The target was a helix-turn-helix domain-containing protein from the Terrabacteria group, possibly a single domain of the full protein.

Target sequence: MAEIAAFLASWQVDTQHVRERMYRAPTPRERERWHALWLLAQGWSANKVAELLERDAHTIGGWLAAFERDGPAGLTFEQTGGPPPPLGPRPRRD

The site lay mostly on helices and mixed charged with aromatic side chains. The binder was an antibody Fv, with heavy (HC) and light (LC) chains each numbered sequentially. Residues without a chain label belong to the target.

Starting design: VH: QVQLQQSGAELMKPGASVKISCKSTGYSITDNEMEWIKQRPGHGLEWIGEIFPRYGTANYNEKFKGKATFTADTSSNTAYMQLSSLTFEDSAVYYCARMVFQEGDFSGDYWGQGTSVTVSS VL: DIVMTQSPSSLSASLGGRVTITCKASQDTDILVGWYQHRPGKGPRLLIHYAKLLQPGIPSRFSGGGSGRDYSFNISNLEPEDIATYYCLQFLPPWTFGGGTKLEIK

This is the structural model for those sequences.
């Protein structure tokens, strides 16, 4: 929980932002990724999130890693490997 | 613990406006979104929308855009819903509600006691 | 809007019995489905969230399941306090409720 909150804060995101992204996600696949992040931020273990969403924990871990690396952009499109294409900086938003 | 206390019943005339309050104790309204629910006799439940007090933003059910307006006063820990241009179809019990999705003993839903609005000429 | 088609609309069962209520969503809801109990003279109470997660303080005789578009809700060992109307609810905005199931115990 504390680690997830720190990652969210480093991208200037809190849990209400994550839930809003989940609600407004344009596809079920993107929504599921935001849903997983939101549950992790609520203190759910990766194993419990995986059980709830009927995914394996490796998949959940991959979505978290994409967010840690690229912030919101890491969850908005499927990454095929290699460096992320979008410029998604972690700085404050003005 | 967490409690949502709504304002009292309202008897209103068609065309008027009414503002329903939902005071929270036991947590800050900026910690979670607040839901607004309409219950008409014989018609089940309808979601009016939700407010995100931290951002001052709201999601409205399209059916209630122009009818309902949400605001919040974080200093008094109170959410509000205003219903405008009242008609007989607005006669209902209105609830504010908050849901906690944390795993464990703190998970649950919290509902206000409901506010009855009656519109009659 | 996601339509929640709930059935049956009414149900009569014996004390100690078991009932099943279903909801079909018009779209995949990512298990963002809950089951509410609305007893006469009381406010609604969430029994199940995420299709299958029993809320704190809710007896284990209530259960739920399903995924995608198809969801079910069960009550076993029916007790007199279970007389209520039960609703499914999906939580993607705009939230939508099923039509409800009025449970009577004969």
């Amino acid at each position: 929980m504390a680690e997830i909150a720190a990652f969210l804060a480093s991208w200037q995101v809190d849990t209400q932002h994550v839930r809003e992204r989940m609600y407004r996600a344009p596809t079920p696949r993107e929504r599921e990724r935001w849903h997983a992040l939101w549950l992790l931020a609520q203190g759910w273990s990766a194993n419990k999130v995986a059980e709830l969403l009927e995914r394996d924990a490796h998949t959940i871990g991959g979505w978290l890693a994409a967010f840690e690396r690229d912030g919101p952009a890491g969850l908005t499109f499927e990454q095929t490997g290699g460096p992320p294409p979008p410029l998604g900086p972690r700085p404050r938003r003005d | 613990q967490v409690q949502l206390q709504q304002s009292g019943a309202e008897l209103m005339k068609p065309g008027a406006s009414v503002k329903i309050s939902c005071k929270s104790t036991g947590y800050s309204i900026t910690d979670n979104e607040m839901e607004w629910i309409k219950q008409r006799p014989g018609h089940g439940l309808e979601w009016i929308g939700e407010i995100f007090p931290r951002y001052g933003t709201a999601n409205y059910n399209e059916k209630f855009k122009g009818k309902a307006t949400f605001t919040a006063d974080t200093s008094s820990n109170t959410a509000y819903m205003q219903l405008s241009s009242l008609t007989f179809e607005d006669s209902a019990v209105y609830y504010c509600a908050r849901m906690v999705f944390q795993e464990g003993d703190f998970s649950g839903d919290y509902w206000g006691q409901g506010t009855s609005v009656t519109v009659s000429s | 809007d996601i339509v929640m088609t709930q059935s049956p609309s009414s149900l009569s069962a014996s004390l100690g019995g078991r009932v099943t209520i279903t909801c079909k969503a018009s779209q995949d809801t990512d298990i963002l489905v809950g089951w509410y109990q609305h007893r006469p003279g009381k406010g609604p109470r969430l029994l199940i969230h995420y299709a299958k997660l029993l809320q704190p303080g809710i007896p284990s005789r209530f259960s739920g399941g399903g995924s995608g578009r198809d969801y079910s809700f069960n009550i076993s060992n029916l007790e007199p306090e279970d007389i209520a109307t039960y609703y499914c609810l999906q939580f993607l905005p705009p939230w939508t409720f099923g039509g409800g199931t009025k449970l009577e115990i004969k």

Initially, HC Glu33 formed a salt bridge with Arg19, and LC Asp30 with Arg31. HC Phe101 lay against Trp38, LC Tyr50 against His35, Leu39 and Leu52, and LC Pro93 against Tyr23. Nothing was measured; all structures and outcomes are computed predictions. Each step modified the best design so far, called the reference.

## Step 1: HC N59F, LC D30N

For HC N59F with LC D30N, predicted binding was much higher. LC Asn30 gave up the aspartate's salt bridge but packed against Pro28 and Arg31, hydrogen bonding to Arg31 and the Pro28 backbone. An amide can donate a hydrogen bond to a backbone carbonyl, which a carboxylate cannot. HC Phe59 made no lasting contact, so LC Asn30 was the likelier contributor, though it was not tested alone. Both replacements were kept.

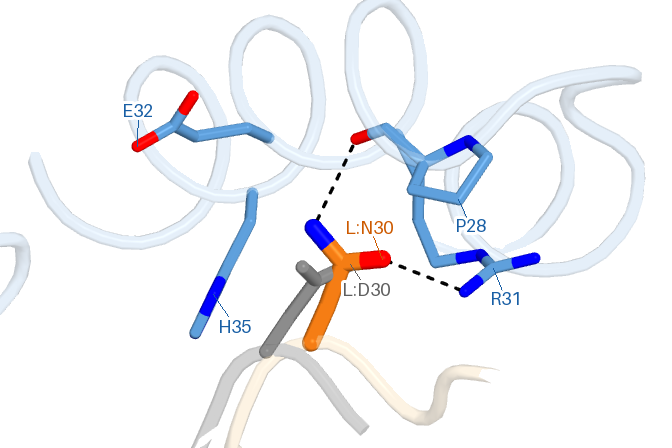
LC D30N beside Pro28 and Arg31, with the old side chain gray, the new one orange and target residues blue. The close-ups each come from a single predicted structure, whose polar contacts are dashed; the text follows the consensus of the predictions, so the two can differ.

## Step 2: LC L32I, F91L

LC L32I and F91L greatly weakened predicted binding. LC residue 32 still met His35, and LC residue 91 still grazed Tyr23, so local contacts explained little. Elsewhere, LC Asn30 lost its packing on Pro28, and LC Lys52 its bonds to Glu54 and the Leu52 backbone. The reference was retained.

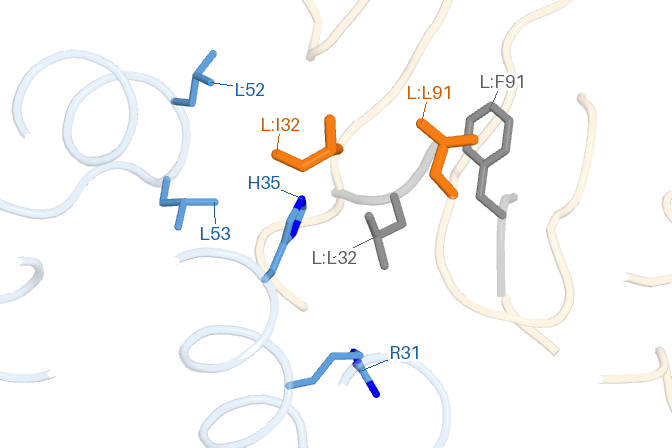
LC L32I and F91L with Arg31, His35, Leu52 and Leu53.

## Step 3: HC F59Y, LC D28G

For the binder carrying HC F59Y and LC D28G, modelled association was strongly disfavored relative to the reference. HC Tyr59 only brushed Glu20 and Arg24. LC Gly28 lost the aspartate's contacts with Pro28 and Arg31, and LC Asn30 lost its hydrogen bonds too, suggesting that flexible glycine loosened CDR-L1. Neither replacement was kept.

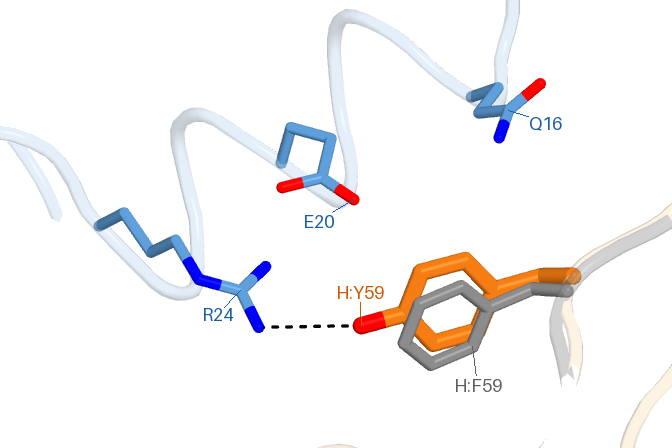
HC F59Y near Glu20 and Arg24, with the old binder superposed on the new pose.

## Step 4: HC T57Y, LC N30A, LC Y50R

For HC T57Y, LC N30A and LC Y50R, computed binding was much lower, and the variant was dropped. It could not be placed reliably, so its contacts were unknown. Alanine lacks the amide used by LC Asn30, and arginine may have suited the leucines around LC Tyr50 poorly. HC Thr57 had touched Arg90.

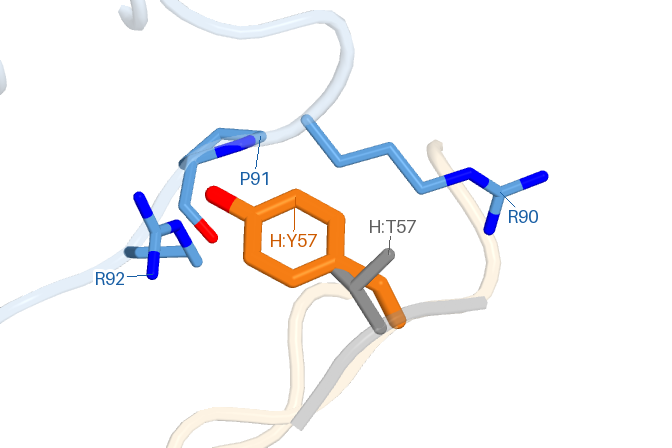
HC T57Y near Arg90, Pro91 and Arg92, with the variant superposed on the earlier pose.

## Step 5: LC N30Y, L32A, F91Y

LC N30Y, L32A and F91Y sharply weakened predicted binding. The pose shifted, and LC Tyr30 rested on Glu32 instead of bonding to Pro28 and Arg31. The shorter LC Ala32 scarcely reached His35, while LC Tyr91 grazed Arg19 rather than Tyr23. New HC packing on Arg19 and Tyr23 apparently did not compensate, and the reference stood.

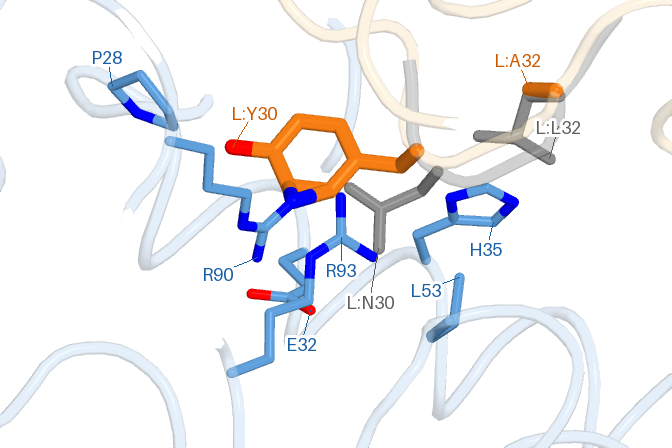
LC N30Y and L32A near Pro28, Glu32 and His35, with the old binder superposed on the new pose.

## Step 6: HC E50D, LC F91Y

With HC E50D and LC F91Y, modelled association was disfavored relative to the reference. Neither acid at HC position 50 held a steady target contact, and either ring at LC position 91 only skimmed Tyr23. The contacts did not explain the decline. Both replacements were discarded.

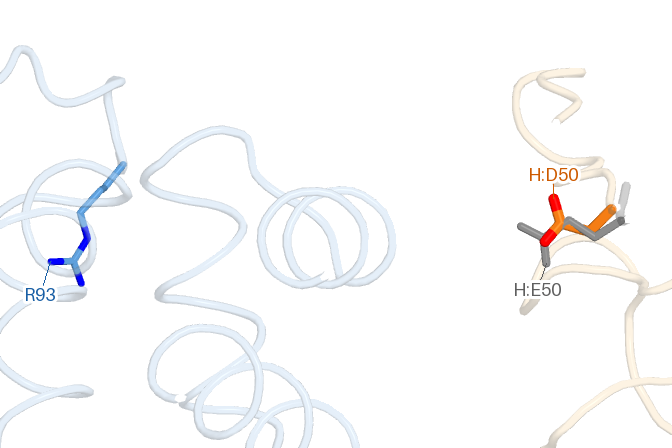
HC E50D with Arg93.

## Step 7: LC N30H, K52R

For LC N30H and K52R, expected binding was far lower. LC His30 kept packing on Arg31 but lost the asparagine's hydrogen bonds. LC Arg52 bonded to the Glu51 backbone, whereas lysine had engaged Leu52 and Glu54. Polarity alone therefore seemed insufficient without matching geometry. The reference was unchanged.

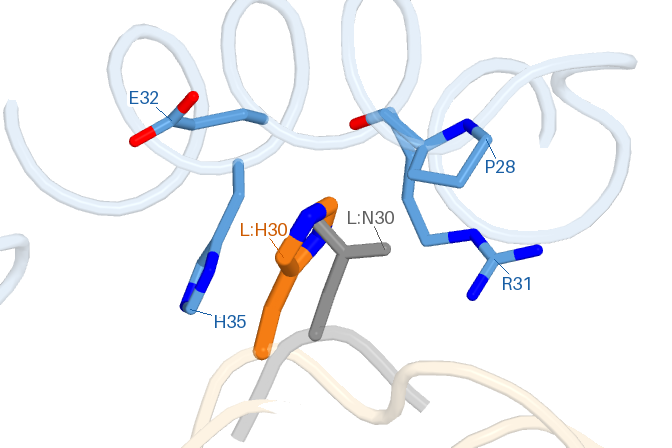
LC N30H with Pro28, Arg31, Glu32 and His35.

## Step 8: HC F101E, LC Y50W

HC F101E and LC Y50W strengthened predicted binding. HC Glu101 lost a backbone hydrogen bond to Trp44 but still packed on Trp38, adding a salt bridge to Arg19 and a hydrogen bond to Tyr23. The larger ring of LC Trp50 kept His35 and Leu39, left Leu52, reached Met22 and Trp38, and hydrogen bonded to Tyr23. Charge pairing and broader packing may both have helped. This variant became the reference.

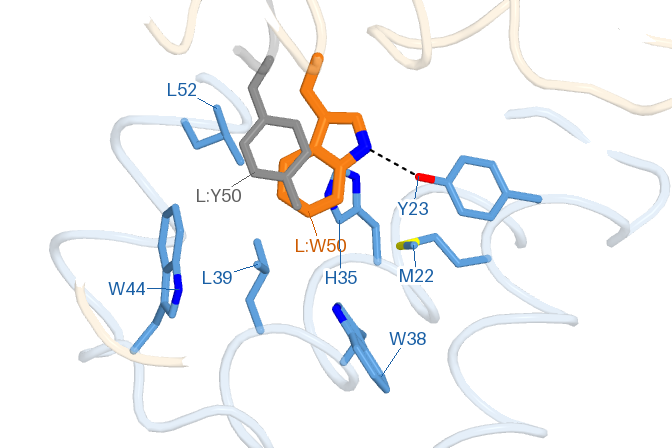
LC Y50W among Met22, Tyr23, His35, Trp38 and Leu39.

## Step 9: HC R54K, F59Y, E101P

For the binder carrying HC R54K, F59Y and E101P, computed association was less favorable than for the reference. HC Pro101 touched Gln42 but had no carboxylate for Arg19 or Tyr23, a plausible cost even though HC Glu35 and HC Glu50 now paired with Arg19. The other replacements removed only glancing contacts. None was kept.

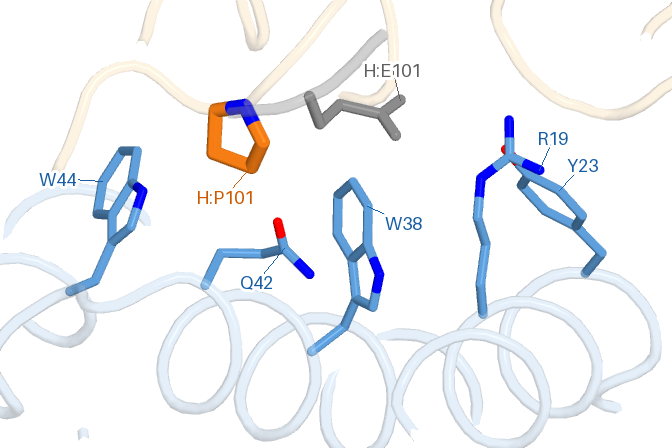
HC E101P with Arg19, Tyr23, Trp38 and Gln42.

## Step 10: HC E101F, HC E103G, LC W50Y

For HC E101F, HC E103G and LC W50Y, predicted binding was much lower. Reversing step 8 removed those side chains' bonds to Arg19 and Tyr23 and their packing on Trp38. HC Gly103 exchanged packing on Gln42 for a hydrogen bond between backbones, and its share of the loss could not be separated. The reference stood.

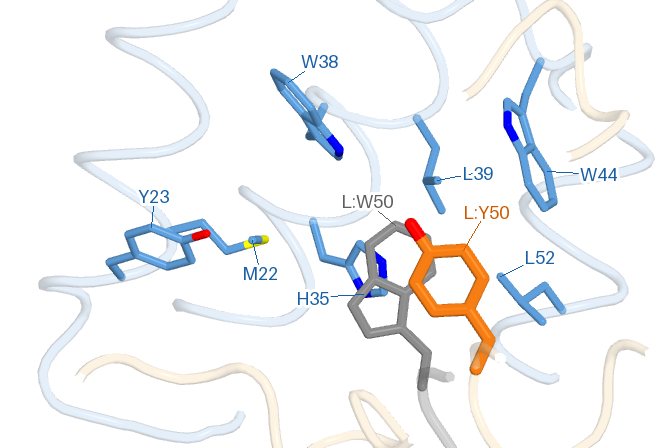
LC W50Y among Tyr23, His35, Leu39, Trp44 and Leu52.

## Step 11: HC F59N, LC L92I, LC P93F

HC F59N, LC L92I and LC P93F strengthened modelled binding. The restored HC Asn59 hydrogen bonded to Glu20 and Arg24, where phenylalanine had only brushed Arg24. LC Phe93 kept packing on Tyr23 and Arg24 and added a main-chain hydrogen bond to the Tyr23 backbone, plausibly through the NH that proline lacks. LC Ile92 retained Arg31 but left Tyr23. Elsewhere, HC Glu35 and HC Glu50 paired with Arg19. All three replacements were carried forward, with their separate effects unresolved.

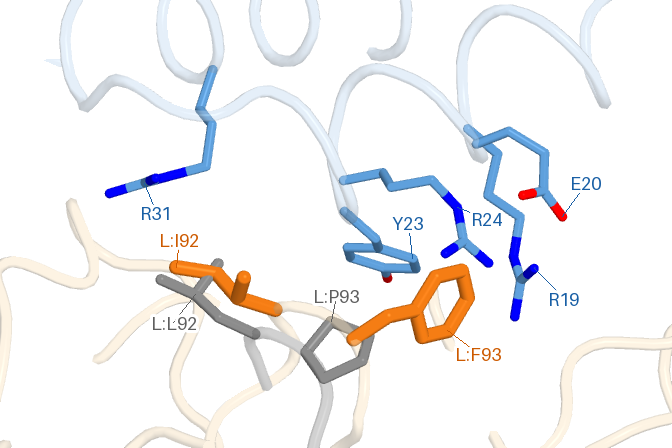
LC P93F and L92I with Tyr23, Arg24 and Arg31.

## Step 12: HC Q102M, LC F91L

With HC Q102M and LC F91L, predicted association was on par with the reference, which was retained. HC Met102 still packed on Gln42, trading a hydrogen bond there for contact with Trp38. LC Leu91 met Tyr23 as phenylalanine had. This tolerance cast suspicion on LC L32I in step 2, although the background differed.

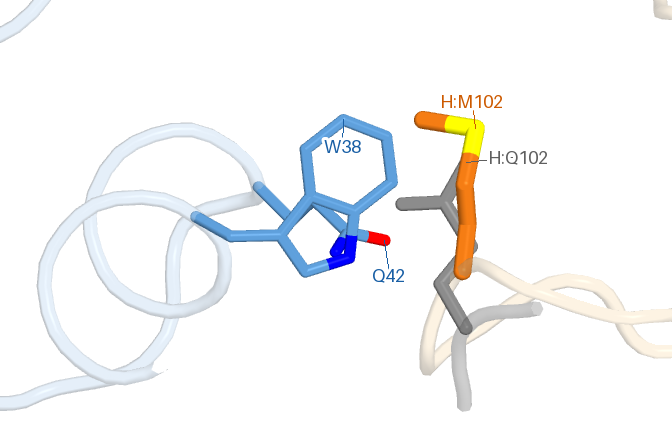
HC Q102M with Trp38 and Gln42.

## Step 13: HC S28T, Y55K

For HC S28T and Y55K, computed binding was about steady. HC position 28 stayed off the interface. HC Lys55 replaced a hydrogen bond to Asp14 with a salt bridge and also engaged Gln16; the cost of desolvating the charges perhaps offset these gains. Neither replacement was adopted.

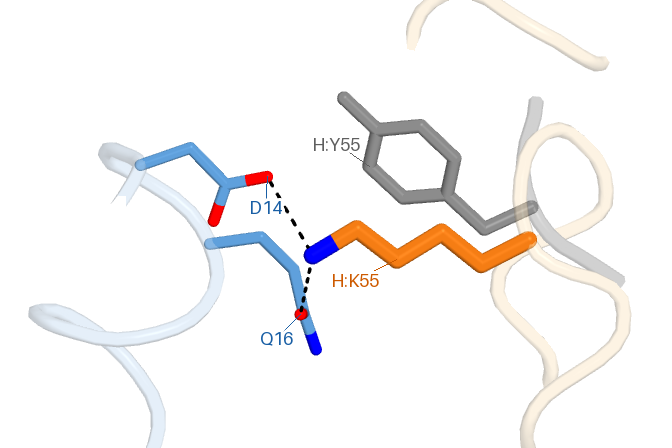
HC Y55K with Asp14 and Gln16.

## Step 14: LC N30S, W95D

LC N30S and W95D greatly weakened expected binding. LC Ser30, probably too short, kept only faint contact with Pro28 and Arg31. LC Asp95 gained a salt bridge to Arg24 but surrendered the tryptophan's packing on Tyr23, and HC Glu35 and HC Glu50 left Arg19. The variant was dropped.

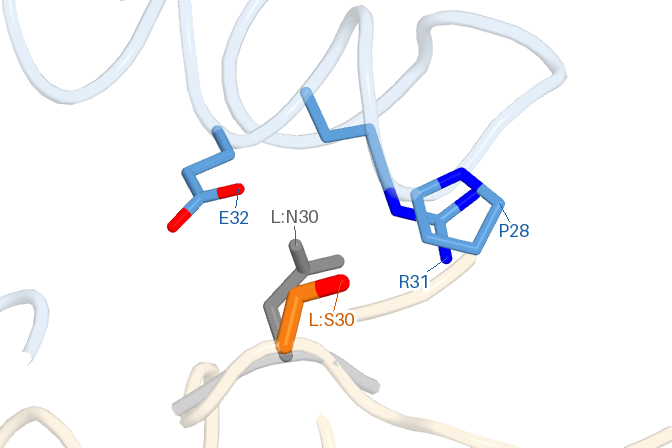
LC N30S with Pro28, Arg31 and Glu32.

## Step 15: LC K52R, L53F

For the binder carrying LC K52R and L53F, modelled association was strongly disfavored relative to the reference. Local contacts did not account for this, since LC Arg52 preserved the bonds to Leu52 and Glu54, and LC Phe53 still met Trp44. HC Glu35 and HC Glu50 again lost Arg19, so the added bulk may have acted at a distance. The reference was kept.

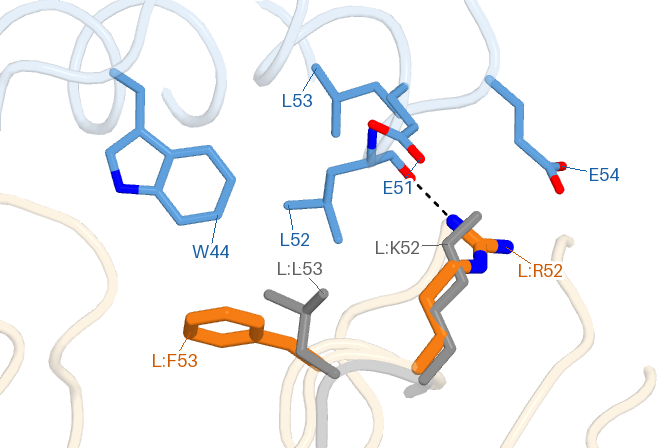
LC K52R and L53F with the target's Trp44, Leu52 and Glu54.

## The resulting design

The best design came from step 11 and was predicted to bind far better than the start. It carried HC F101E and LC D30N, Y50W, L92I and P93F.

Final design: VH: QVQLQQSGAELMKPGASVKISCKSTGYSITDNEMEWIKQRPGHGLEWIGEIFPRYGTANYNEKFKGKATFTADTSSNTAYMQLSSLTFEDSAVYYCARMVEQEGDFSGDYWGQGTSVTVSS VL: DIVMTQSPSSLSASLGGRVTITCKASQDTNILVGWYQHRPGKGPRLLIHWAKLLQPGIPSRFSGGGSGRDYSFNISNLEPEDIATYYCLQFIFPWTFGGGTKLEIK

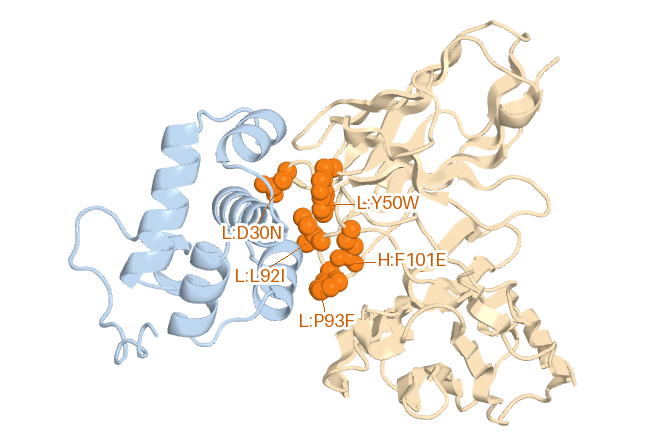
The final complex, with the target pale blue, the binder pale orange and side chains that differ from the start as orange spheres.

The predictions favored acidic side chains around Arg19, supplied by glutamates at HC positions 33, 35, 50 and 101, with HC Asn59 bonding to Glu20 and Arg24. They favored aromatic packing by LC Phe93 and LC Trp95 on Tyr23, and by LC Trp50 beside His35. LC Asp28 and LC Asn30 held Pro28 and Arg31, LC Leu32 covered His35, and LC Lys52 engaged Leu52 and Glu54. HC positions 55 and 102 appeared more tolerant.

Because replacements always came in groups, these assignments remain inferences. With that caution, the predictions argued against replacing the amide at LC 30, placing glycine at LC 28 or arginine at LC 52, reshaping LC Leu32, and removing the HC 101 carboxylate or the tryptophans at LC 50 and LC 95.